Side-chain swaps in a minibinder against a Rubinisphaera CheC domain protein

Target, the CheC domain protein: MNNGQAAQRTTEILNPVIQATRETFELMLDCAIEKVGVSLLEATDEQNDILATIALTGETNGSICLQFPRQTAFGVVERLVQIEPEEVDDLVCDCIGELANVIGGGTKSKLQQFALTLGLPQIVRTHSLRKCFAHEAQPLCLSYNSGLGPFHIAFAFENEGETNSAVSRAV

Starting binder, 68 residues: SSIREQFQEVFDFFAKQEFTPEMIKLLASKDPIFLEALKKGEKIEDSPDLQELLKEMKEYIEEIKAKQ

A model of the two together, with the target as the first chain:
Amino acid sequence: MNNGQAAQRTTEILNPVIQATRETFELMLDCAIEKVGVSLLEATDEQNDILATIALTGETNGSICLQFPRQTAFGVVERLVQIEPEEVDDLVCDCIGELANVIGGGTKSKLQQFALTLGLPQIVRTHSLRKCFAHEAQPLCLSYNSGLGPFHIAFAFENEGETNSAVSRAV
Amino acid sequence: SSIREQFQEVFDFFAKQEFTPEMIKLLASKDPIFLEALKKGEKIEDSPDLQELLKEMKEYIEEIKAKQ
């Protein structure tokens, strides 16, 4: 996959993710969000965050990772169930999981013309955002503000399984 | 303003847009070029490749603005 094809396919995944995230926050949380930054994700070691990972599988595999700082995750829980968490527990993980699941569903609905499958979100509490991606991946990271706090969305294609002819013949 | 501030202004502008393939391609180019300049021991402010990338990004921003 050349750079132009990669950029095209990245756009085709990210714009639906962005739209689904905005719609989900508005509908589920009555919360507007603002995309305030974009960058390539660097190696960082951020503790006490809650991550939701969604695998994409199809002709090319990839991952979407949502990262919520503790305070943002607590705000989401309070908005959804009107309980103030004191620690990251099963309730917090369940609420973030449900949020990620609705975002995933909305994204899948906007990607139906592509033969892609989205997995169920998996909650991870012991990883930095960078650890959700292969070492050689260059994830694109979107930074958001919301009334519930900041959060991030990162995306990268995983290592493509190019055919053996592509490797042996280098085009 | 410094070259770092100018890149930040570009990235702030891109963050507020719907992404296009050209925008993604430009974003993906920055860190490889930045790292190569550091490897050569170049001052970031003097890197011709970073200055050219910044010029390309600014030209693209003007194209976007012209369509709004």
């Amino acid at each position: 996959m050349n750079n132009g094809q990669a950029a095209q396919r990245t756009t085709e995944i990210l714009n639906p993710v962005i739209q689904a995230t905005r719609e989900t926050f508005e509908l589920m949380l009555d919360c507007a969000i603002e995309k305030v930054g974009v960058s390539l994700l660097e190696a960082t070691d951020e503790q006490n965050d809650i991550l939701a990972t969604i695998a994409l599988t199809g002709e090319t595999n990839g991952s979407i990772c949502l990262q919520f700082p503790r305070q943002t995750a607590f705000g989401v829980v309070e908005r959804l169930v009107q309980i103030e968490p004191e620690e990251v527990d099963d309730l917090v993980c369940d609420c973030i999981g449900e949020l990620a699941n609705v975002i995933g569903g909305g994204t899948k609905s906007k990607l139906q013309q592509f033969a892609l499958t989205l997995g169920l979100p998996q909650i991870v509490r012991t990883h930095s955002l960078r650890k959700c991606f292969a070492h050689e991946a260059q994830p694109l990271c979107l930074s958001y503000n919301s009334g519930l706090g900041p959060f991030h969305i990162a995306f990268a294609f995983e290592n493509e399984g190019e055919t053996n002819s592509a490797v042996s013949r280098a085009v | 303003s410094s070259i770092r501030e100018q890149f930040q202004e570009v990235f702030d502008f891109f963050a507020k847009q719907e992404f296009t393939p050209e925008m993604i391609k430009l974003l993906a180019s920055k860190d490889p070029i930045f790292l190569e300049a550091l490897k050569k021991g170049e001052k970031i402010e003097d890197s011709p490749d970073l200055q050219e990338l910044l010029k390309e990004m600014k030209e693209y921003i003007e194209e976007i603005k012209a369509k709004q």

The site on the target combines a helical face, running from A7 to I18, with neighbouring strands that include E34 to L40 and L142. The binder's first helix meets the strands, where its A15 hydrogen-bonds through the backbone to target K35 and its K16 forms a salt bridge with target E34. The loop that follows places binder F19 between the target's helix and strands. The binder's second helix then crosses the site from target A7 to L40.

All structures and binding outcomes here are computer predictions, not measurements. Each variant is made from, and compared with, the best design so far, called the parent.

1. P21S replaces the proline at the start of the binder's second helix, which rests against target A7, Q8 and T11. The predicted effect on affinity is strongly detrimental. The variant has no reliable placement on the target. Serine probably gives up both the ring's nonpolar contact and its restraint on the backbone.

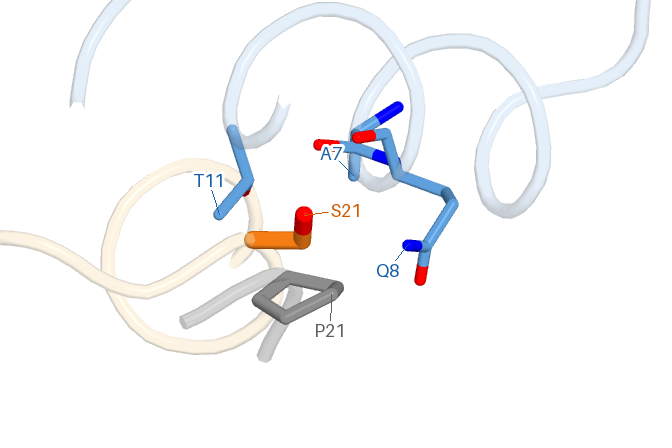
P21S overlaid on the parent's pose, with the old side chain in gray, the new one in orange, and target A7, Q8 and T11 in blue. Here and below, any dashes link polar atoms that lie close in one sampled model; the discussion ignores those that don't recur across predictions.

2. F19K changes the binder loop residue that nestles among target L14, I18, V38 and L142 and makes a backbone hydrogen bond to N15. After this swap, the binder is expected to bind far more loosely. No convincing complex emerges, most likely because a charged, flexible lysine is a poor substitute for an aromatic ring in a hydrophobic pocket.

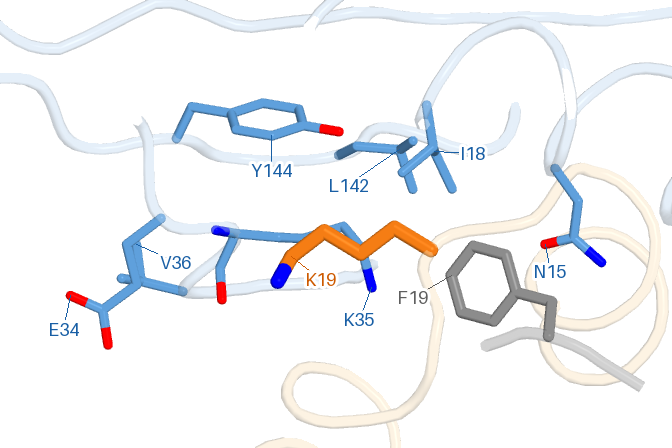
F19K overlaid on the parent's pose, with target N15, I18, E34, K35, V36, L142 and Y144.

3. A15V enlarges the first-helix alanine that lies against target V36 and G37 and bonds through its backbone to K35. The computed result is much weaker binding, with no dependable pose. Alanine lets a helix approach a strand closely, and valine's extra methyl groups may hold the two too far apart for that hydrogen bond.

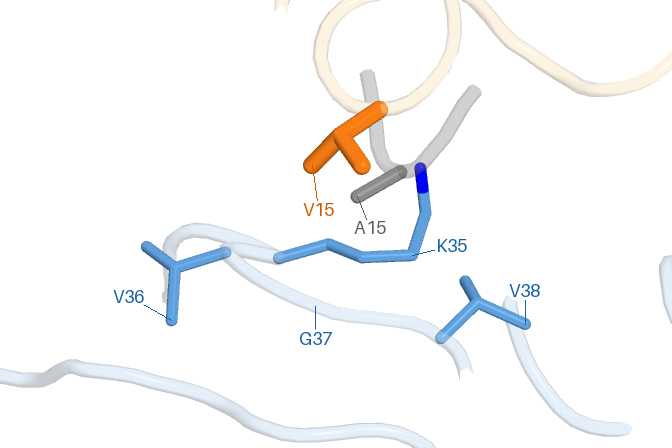
A15V beside target K35, V36, G37 and V38.

4. F11I and D12E alter neighbours in the binder's first helix that only graze target V38 and V36, respectively. Their predicted effect on affinity is severely detrimental, and the binder's position becomes uncertain. Such light contacts do not explain so large a loss, and the roles of the two swaps cannot be separated.

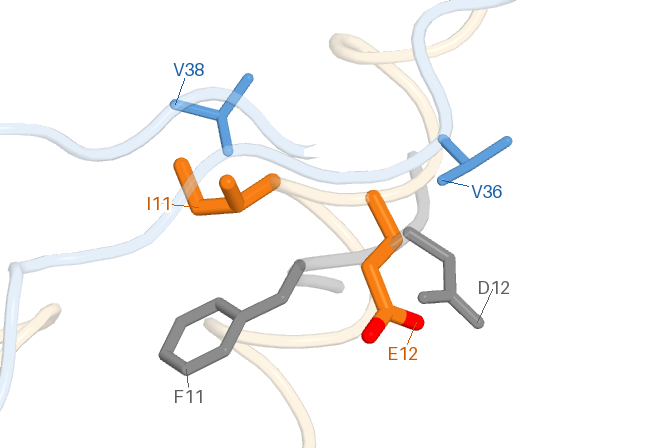
F11I and D12E with target V36 and V38.

5. A28V and L35F both enlarge side chains in the binder's second helix, where A28 just reaches target L40 and L35 has no consistent contact. After these swaps, the binder is predicted to bind tighter, and this variant becomes the parent. Binder V28 still only brushes L40, while F35 now lies against target S39 and L40. Added nonpolar cover over this end of the strand plausibly helps, though neither swap can take the credit alone.

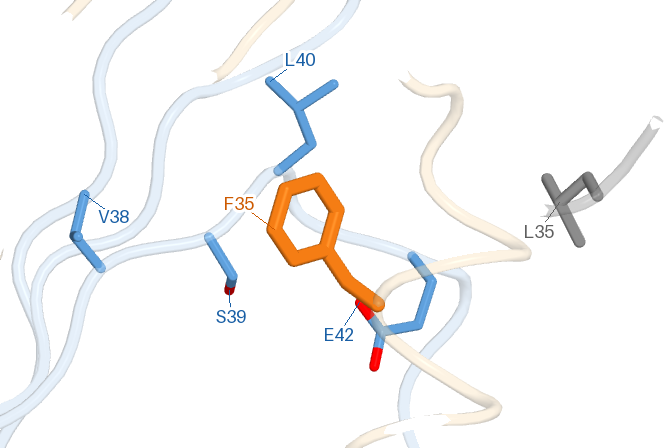
L35F with target V38, S39, L40 and E42, the earlier binder overlaid on the variant's pose.

6. P21T and L27F change the binder proline that meets target A7, Q8 and T11 and the leucine that, in this parent, meets target V38 and L140. Computed binding is much weaker, and no trustworthy pose remains. Losing the proline could be enough, as it is with serine, so the variant says little about phenylalanine at binder position 27.

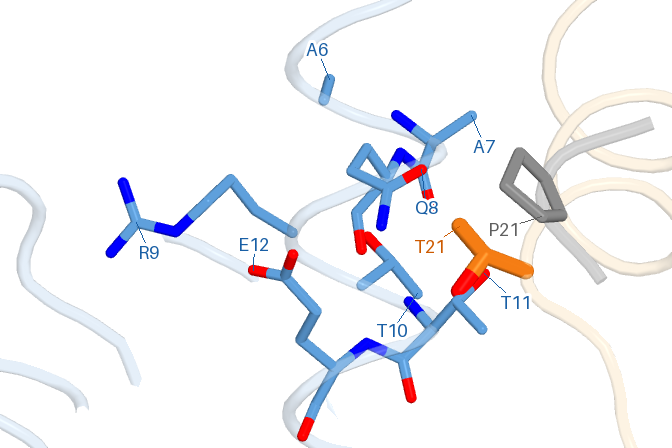
P21T overlaid on the parent's pose, along target residues A6 to E12.

7. L27I exchanges the binder leucine against target V38 and L140 for its isomer. The predicted effect on affinity is beneficial, and the swap is carried forward alongside A28V and L35F. Binder I27 keeps the contact with V38 but not with L140, so its contacts alone do not explain the gain. Branching nearer the backbone may fit V38 more snugly while preserving leucine's size and hydrophobicity.

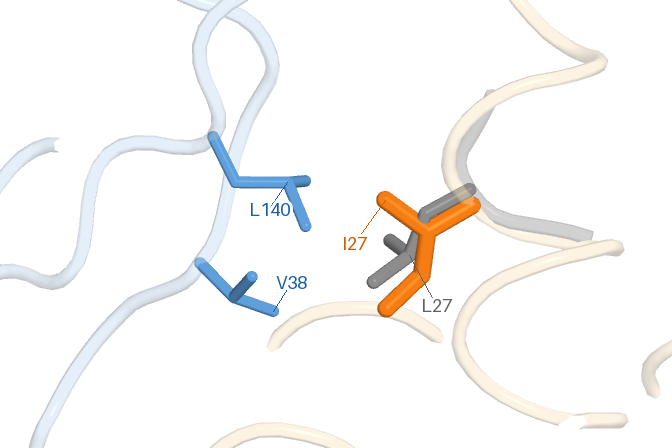
L27I with target V38 and L140.

8. I27M puts an unbranched side chain in place of the binder isoleucine resting on target V38. After this swap, the binder is expected to hold far more loosely, and it cannot be placed with confidence. Methionine is also nonpolar but is longer and more flexible, which suggests that this position depends on shape as well as hydrophobicity.

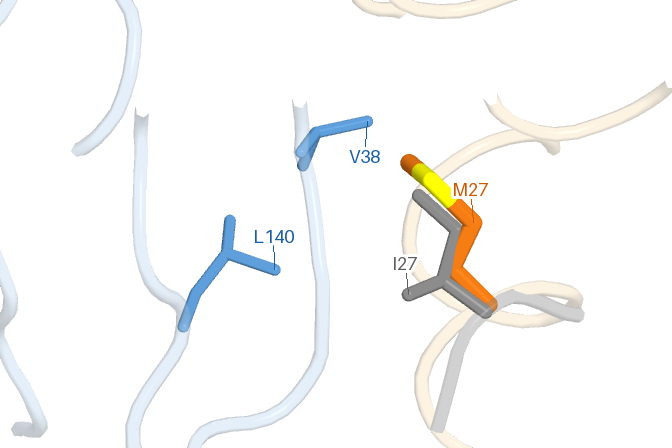
I27M with target V38 and L140.

9. V28L lengthens a second-helix residue that, in the current parent, sits against target L40 and L140. Computed binding is about the same, so the parent keeps valine. Binder L28 reaches target A7 instead, while binder P32 picks up target Q138 and binder A15 loses its contact with target V36. These gains and losses may roughly cancel.

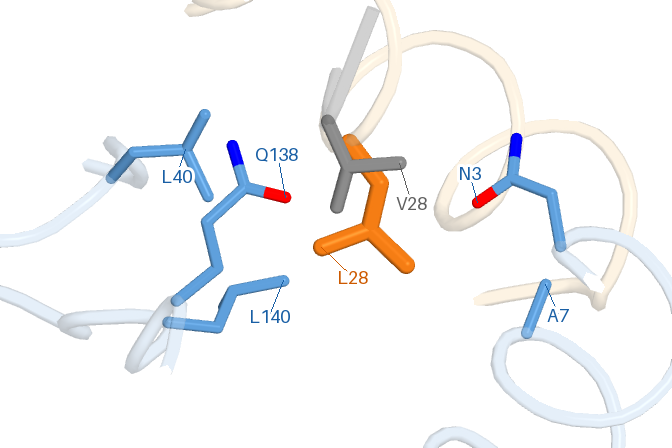
V28L among target N3, A7, L40, Q138 and L140.

10. P21F and I27W bring large aromatic rings to the binder's second helix, where P21 now touches target Q8 and T11 and I27 touches target V38. The predicted effect on affinity is strongly detrimental, with no credible bound arrangement. Either ring might crowd the interface, and the proline's backbone restraint is gone too, so the cause cannot be pinned on one swap.

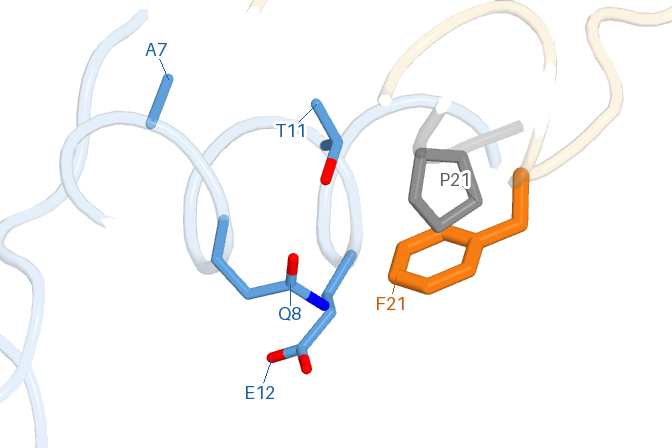
P21F beside target A7, Q8, T11 and E12.

11. D12N removes the charge from a first-helix residue that only skims target V36. After this swap, the binder is predicted to bind much more loosely. Binder N12 skims V36 just as the aspartate does, and binder I24 gains a contact with target L14, so the contacts leave the loss unexplained. The carboxylate may matter through longer-range electrostatics or through the stability of the binder's own helix.

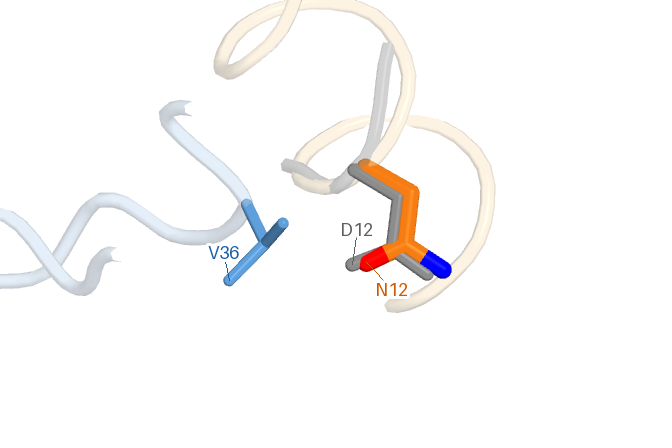
D12N next to target V36.

12. D12N and Q17F pair the same swap near target V36 with a change at the binder loop glutamine, whose backbone bonds to target K35. Computed binding is much weaker. The binder shifts on the target, with its N12 lightly touching target V36, G37 and V38 and its F17 retaining the backbone bond. Since D12N alone causes a large predicted loss, the phenylalanine's own effect is unclear.

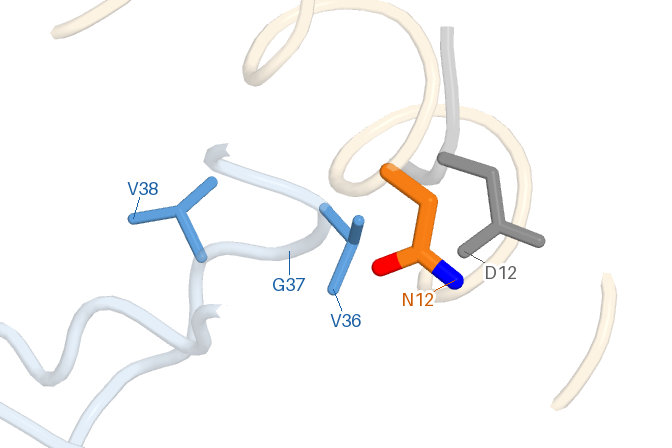
D12N with target V36, G37 and V38.

13. I24M and D31A change two second-helix residues: I24 fits against target A7, T10 and L140, and D31 leans on target L40. The expected effect on affinity is heavily detrimental. Binder M24 keeps the same partners and A31 only just reaches L40, while binder P32 gains target Q138 and binder F35 regains a contact with L40 that the parent lacks. A wider spread of contacts apparently need not mean a better fit.

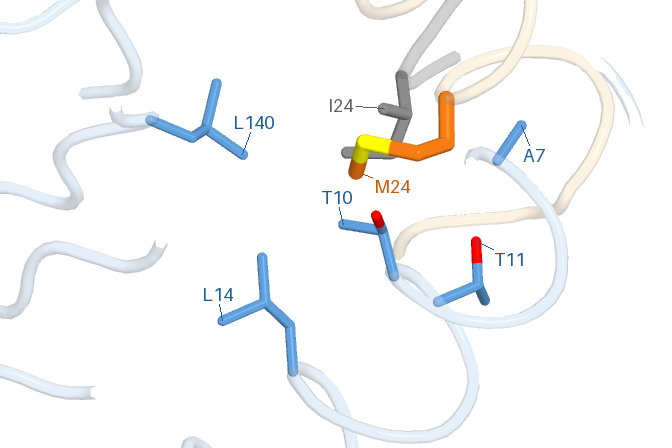
I24M among target A7, T10, T11, L14 and L140.

14. D31A, now alone, shortens the binder aspartate lying against target L40. After this swap, the binder is predicted to bind more loosely, although its A31 still contacts L40. In the starting design this aspartate is near the like-charged target E42, so removing it might seem attractive, and the contacts do not account for the loss. The drop is smaller than in variant 13, suggesting that I24M adds a cost of its own there.

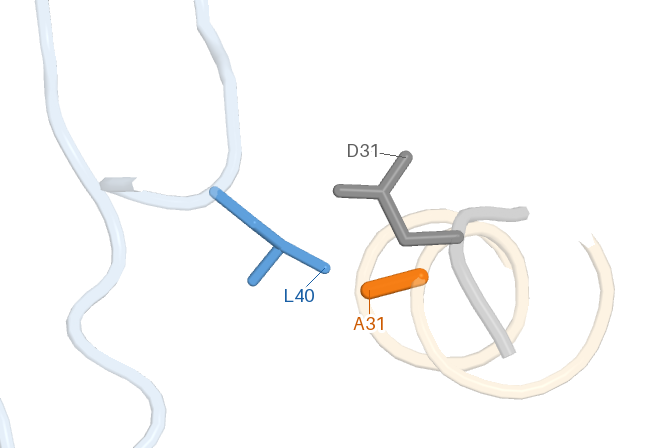
D31A next to target L40.

15. I27T replaces the binder isoleucine on target V38 with a smaller, polar residue that branches at the same carbon. The computed result is far weaker binding. Binder T27 still touches V38, but the binder adopts a different pose. Branching alone seems insufficient, and the nonpolar bulk of isoleucine or leucine is probably needed to seat this helix.

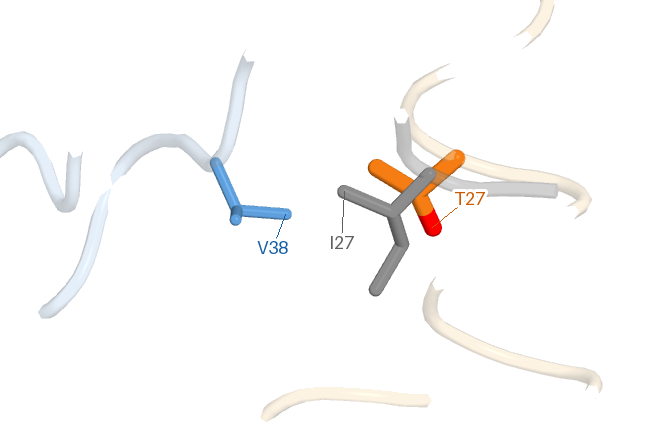
I27T with target V38, the earlier binder overlaid on the variant's pose.

16. I24L moves the branch point of the binder side chain that spans target A7, T10 and L140. The predicted effect on affinity is strongly detrimental. Binder L24 touches target T10 and T11, giving up A7 and L140, while binder E18 and K25 gain contacts with target N15 and A7, respectively. Isoleucine's particular shape may be what fits the space between the target's helix and strands.

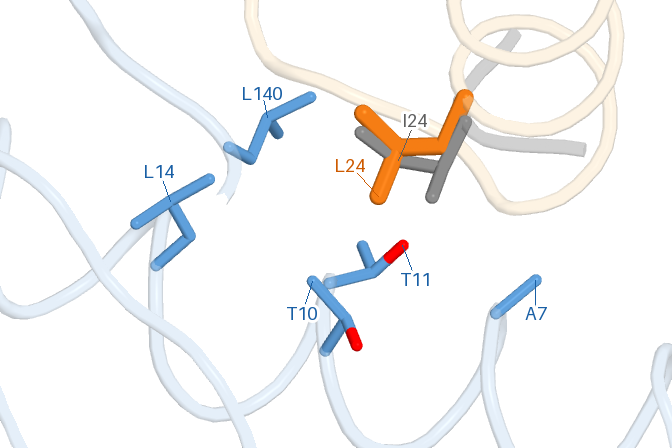
I24L among target A7, T10, T11, L14 and L140.

17. I24M and K58Q combine a swap at the binder isoleucine facing target A7, T10 and L140 with one at a third-helix lysine that has no lasting target contact. After these swaps, the binder is expected to bind much more loosely. Binder M24 retains T10 and L140 but loses A7, and Q58 stays off the interface. Methionine is the likelier cause, given the other results at position 24, but it is never tested alone.

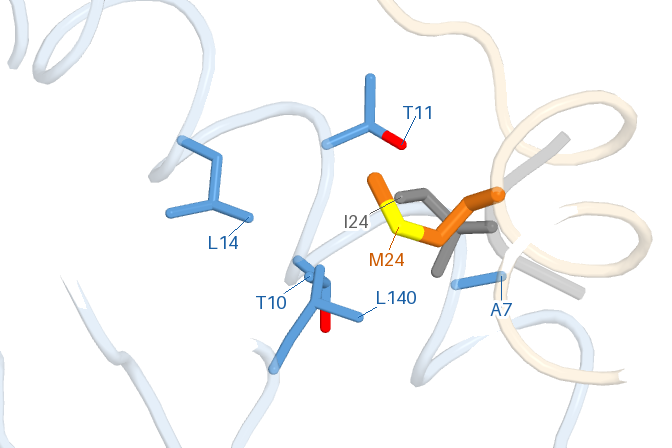
I24M with target A7, T10, T11, L14 and L140.

18. Q17N and E18L change adjacent binder loop residues, the first bonded through its backbone to target K35 and the second in slight contact with target N15. Computed binding is far weaker, and the complex has no well-defined pose. One or both swaps may disturb the loop conformation that presents binder F19 to its pocket.

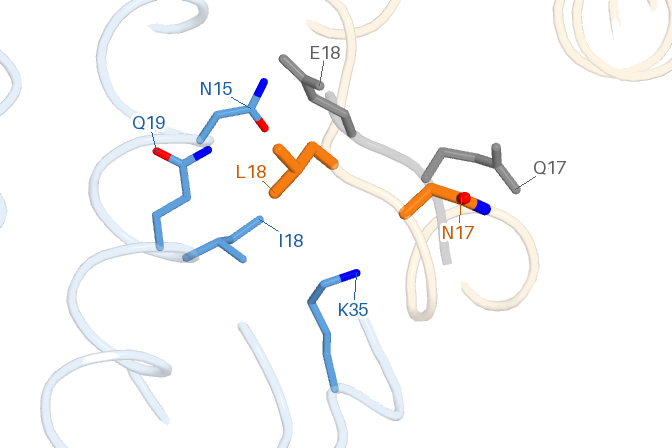
Q17N and E18L with target N15, I18, Q19 and K35.

19. S29Q lengthens a polar residue in the binder's second helix that makes no regular contact with the target. Essentially no effect on affinity is expected, and the parent is retained. Binder Q29 also stays clear of the target, which probably explains why the exchange is tolerated.

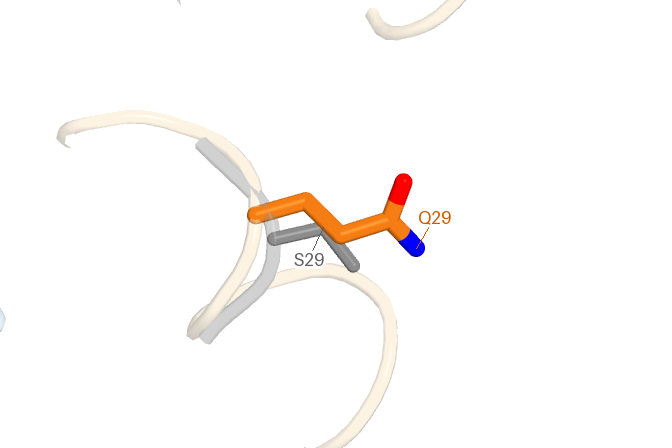
S29Q on the binder, with no target residue near enough to be drawn.

The best design overall is variant 7, which carries L27I, A28V and L35F. It has a confidently modelled interface and is predicted to bind far better than the starting binder.

Final sequence: SSIREQFQEVFDFFAKQEFTPEMIKLIVSKDPIFFEALKKGEKIEDSPDLQELLKEMKEYIEEIKAKQ

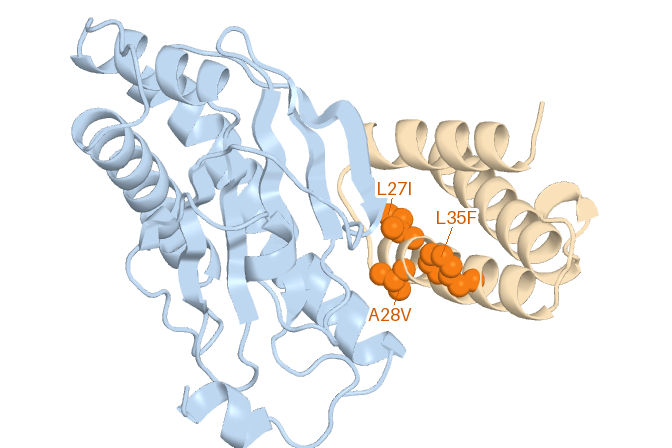
The whole final complex, with the target in pale blue, the binder in pale orange and the side chains that differ from the start as orange spheres.

The predictions favor a binder that lies close along the target strand beginning at E34 and fills the hydrophobic pocket beside it. That means a small residue at binder position 15, backbone hydrogen bonds from positions 15 and 17 to target K35, and phenylalanine at 19 among target L14, I18, V38 and L142. In the final model, binder F11 also rests on target V38, and binder K16 keeps its salt bridge to target E34, although no swap tests that bridge.

Along the binder's second helix, the predictions favor proline at 21 against target Q8 and T11, isoleucine at 24 against target A7, T10 and L140, and isoleucine at 27 on target V38. Valine at 28 covers target L40 and L140, and leucine there fares about as well. Phenylalanine at 35 arrives together with that valine but is not among the final contacts, so its own value is uncertain. The aspartates at binder positions 12 and 31 are both worth keeping, for reasons their modest contacts do not reveal.

The swaps to avoid, on these predictions, are those that add bulk at binder position 15, put a charge at 19, remove the proline at 21, or make 27 polar or more flexible. Even conservative exchanges need checking one position at a time: isoleucine and leucine are the same size, yet modelled binding prefers isoleucine at 27, and prefers it by a wide margin at 24.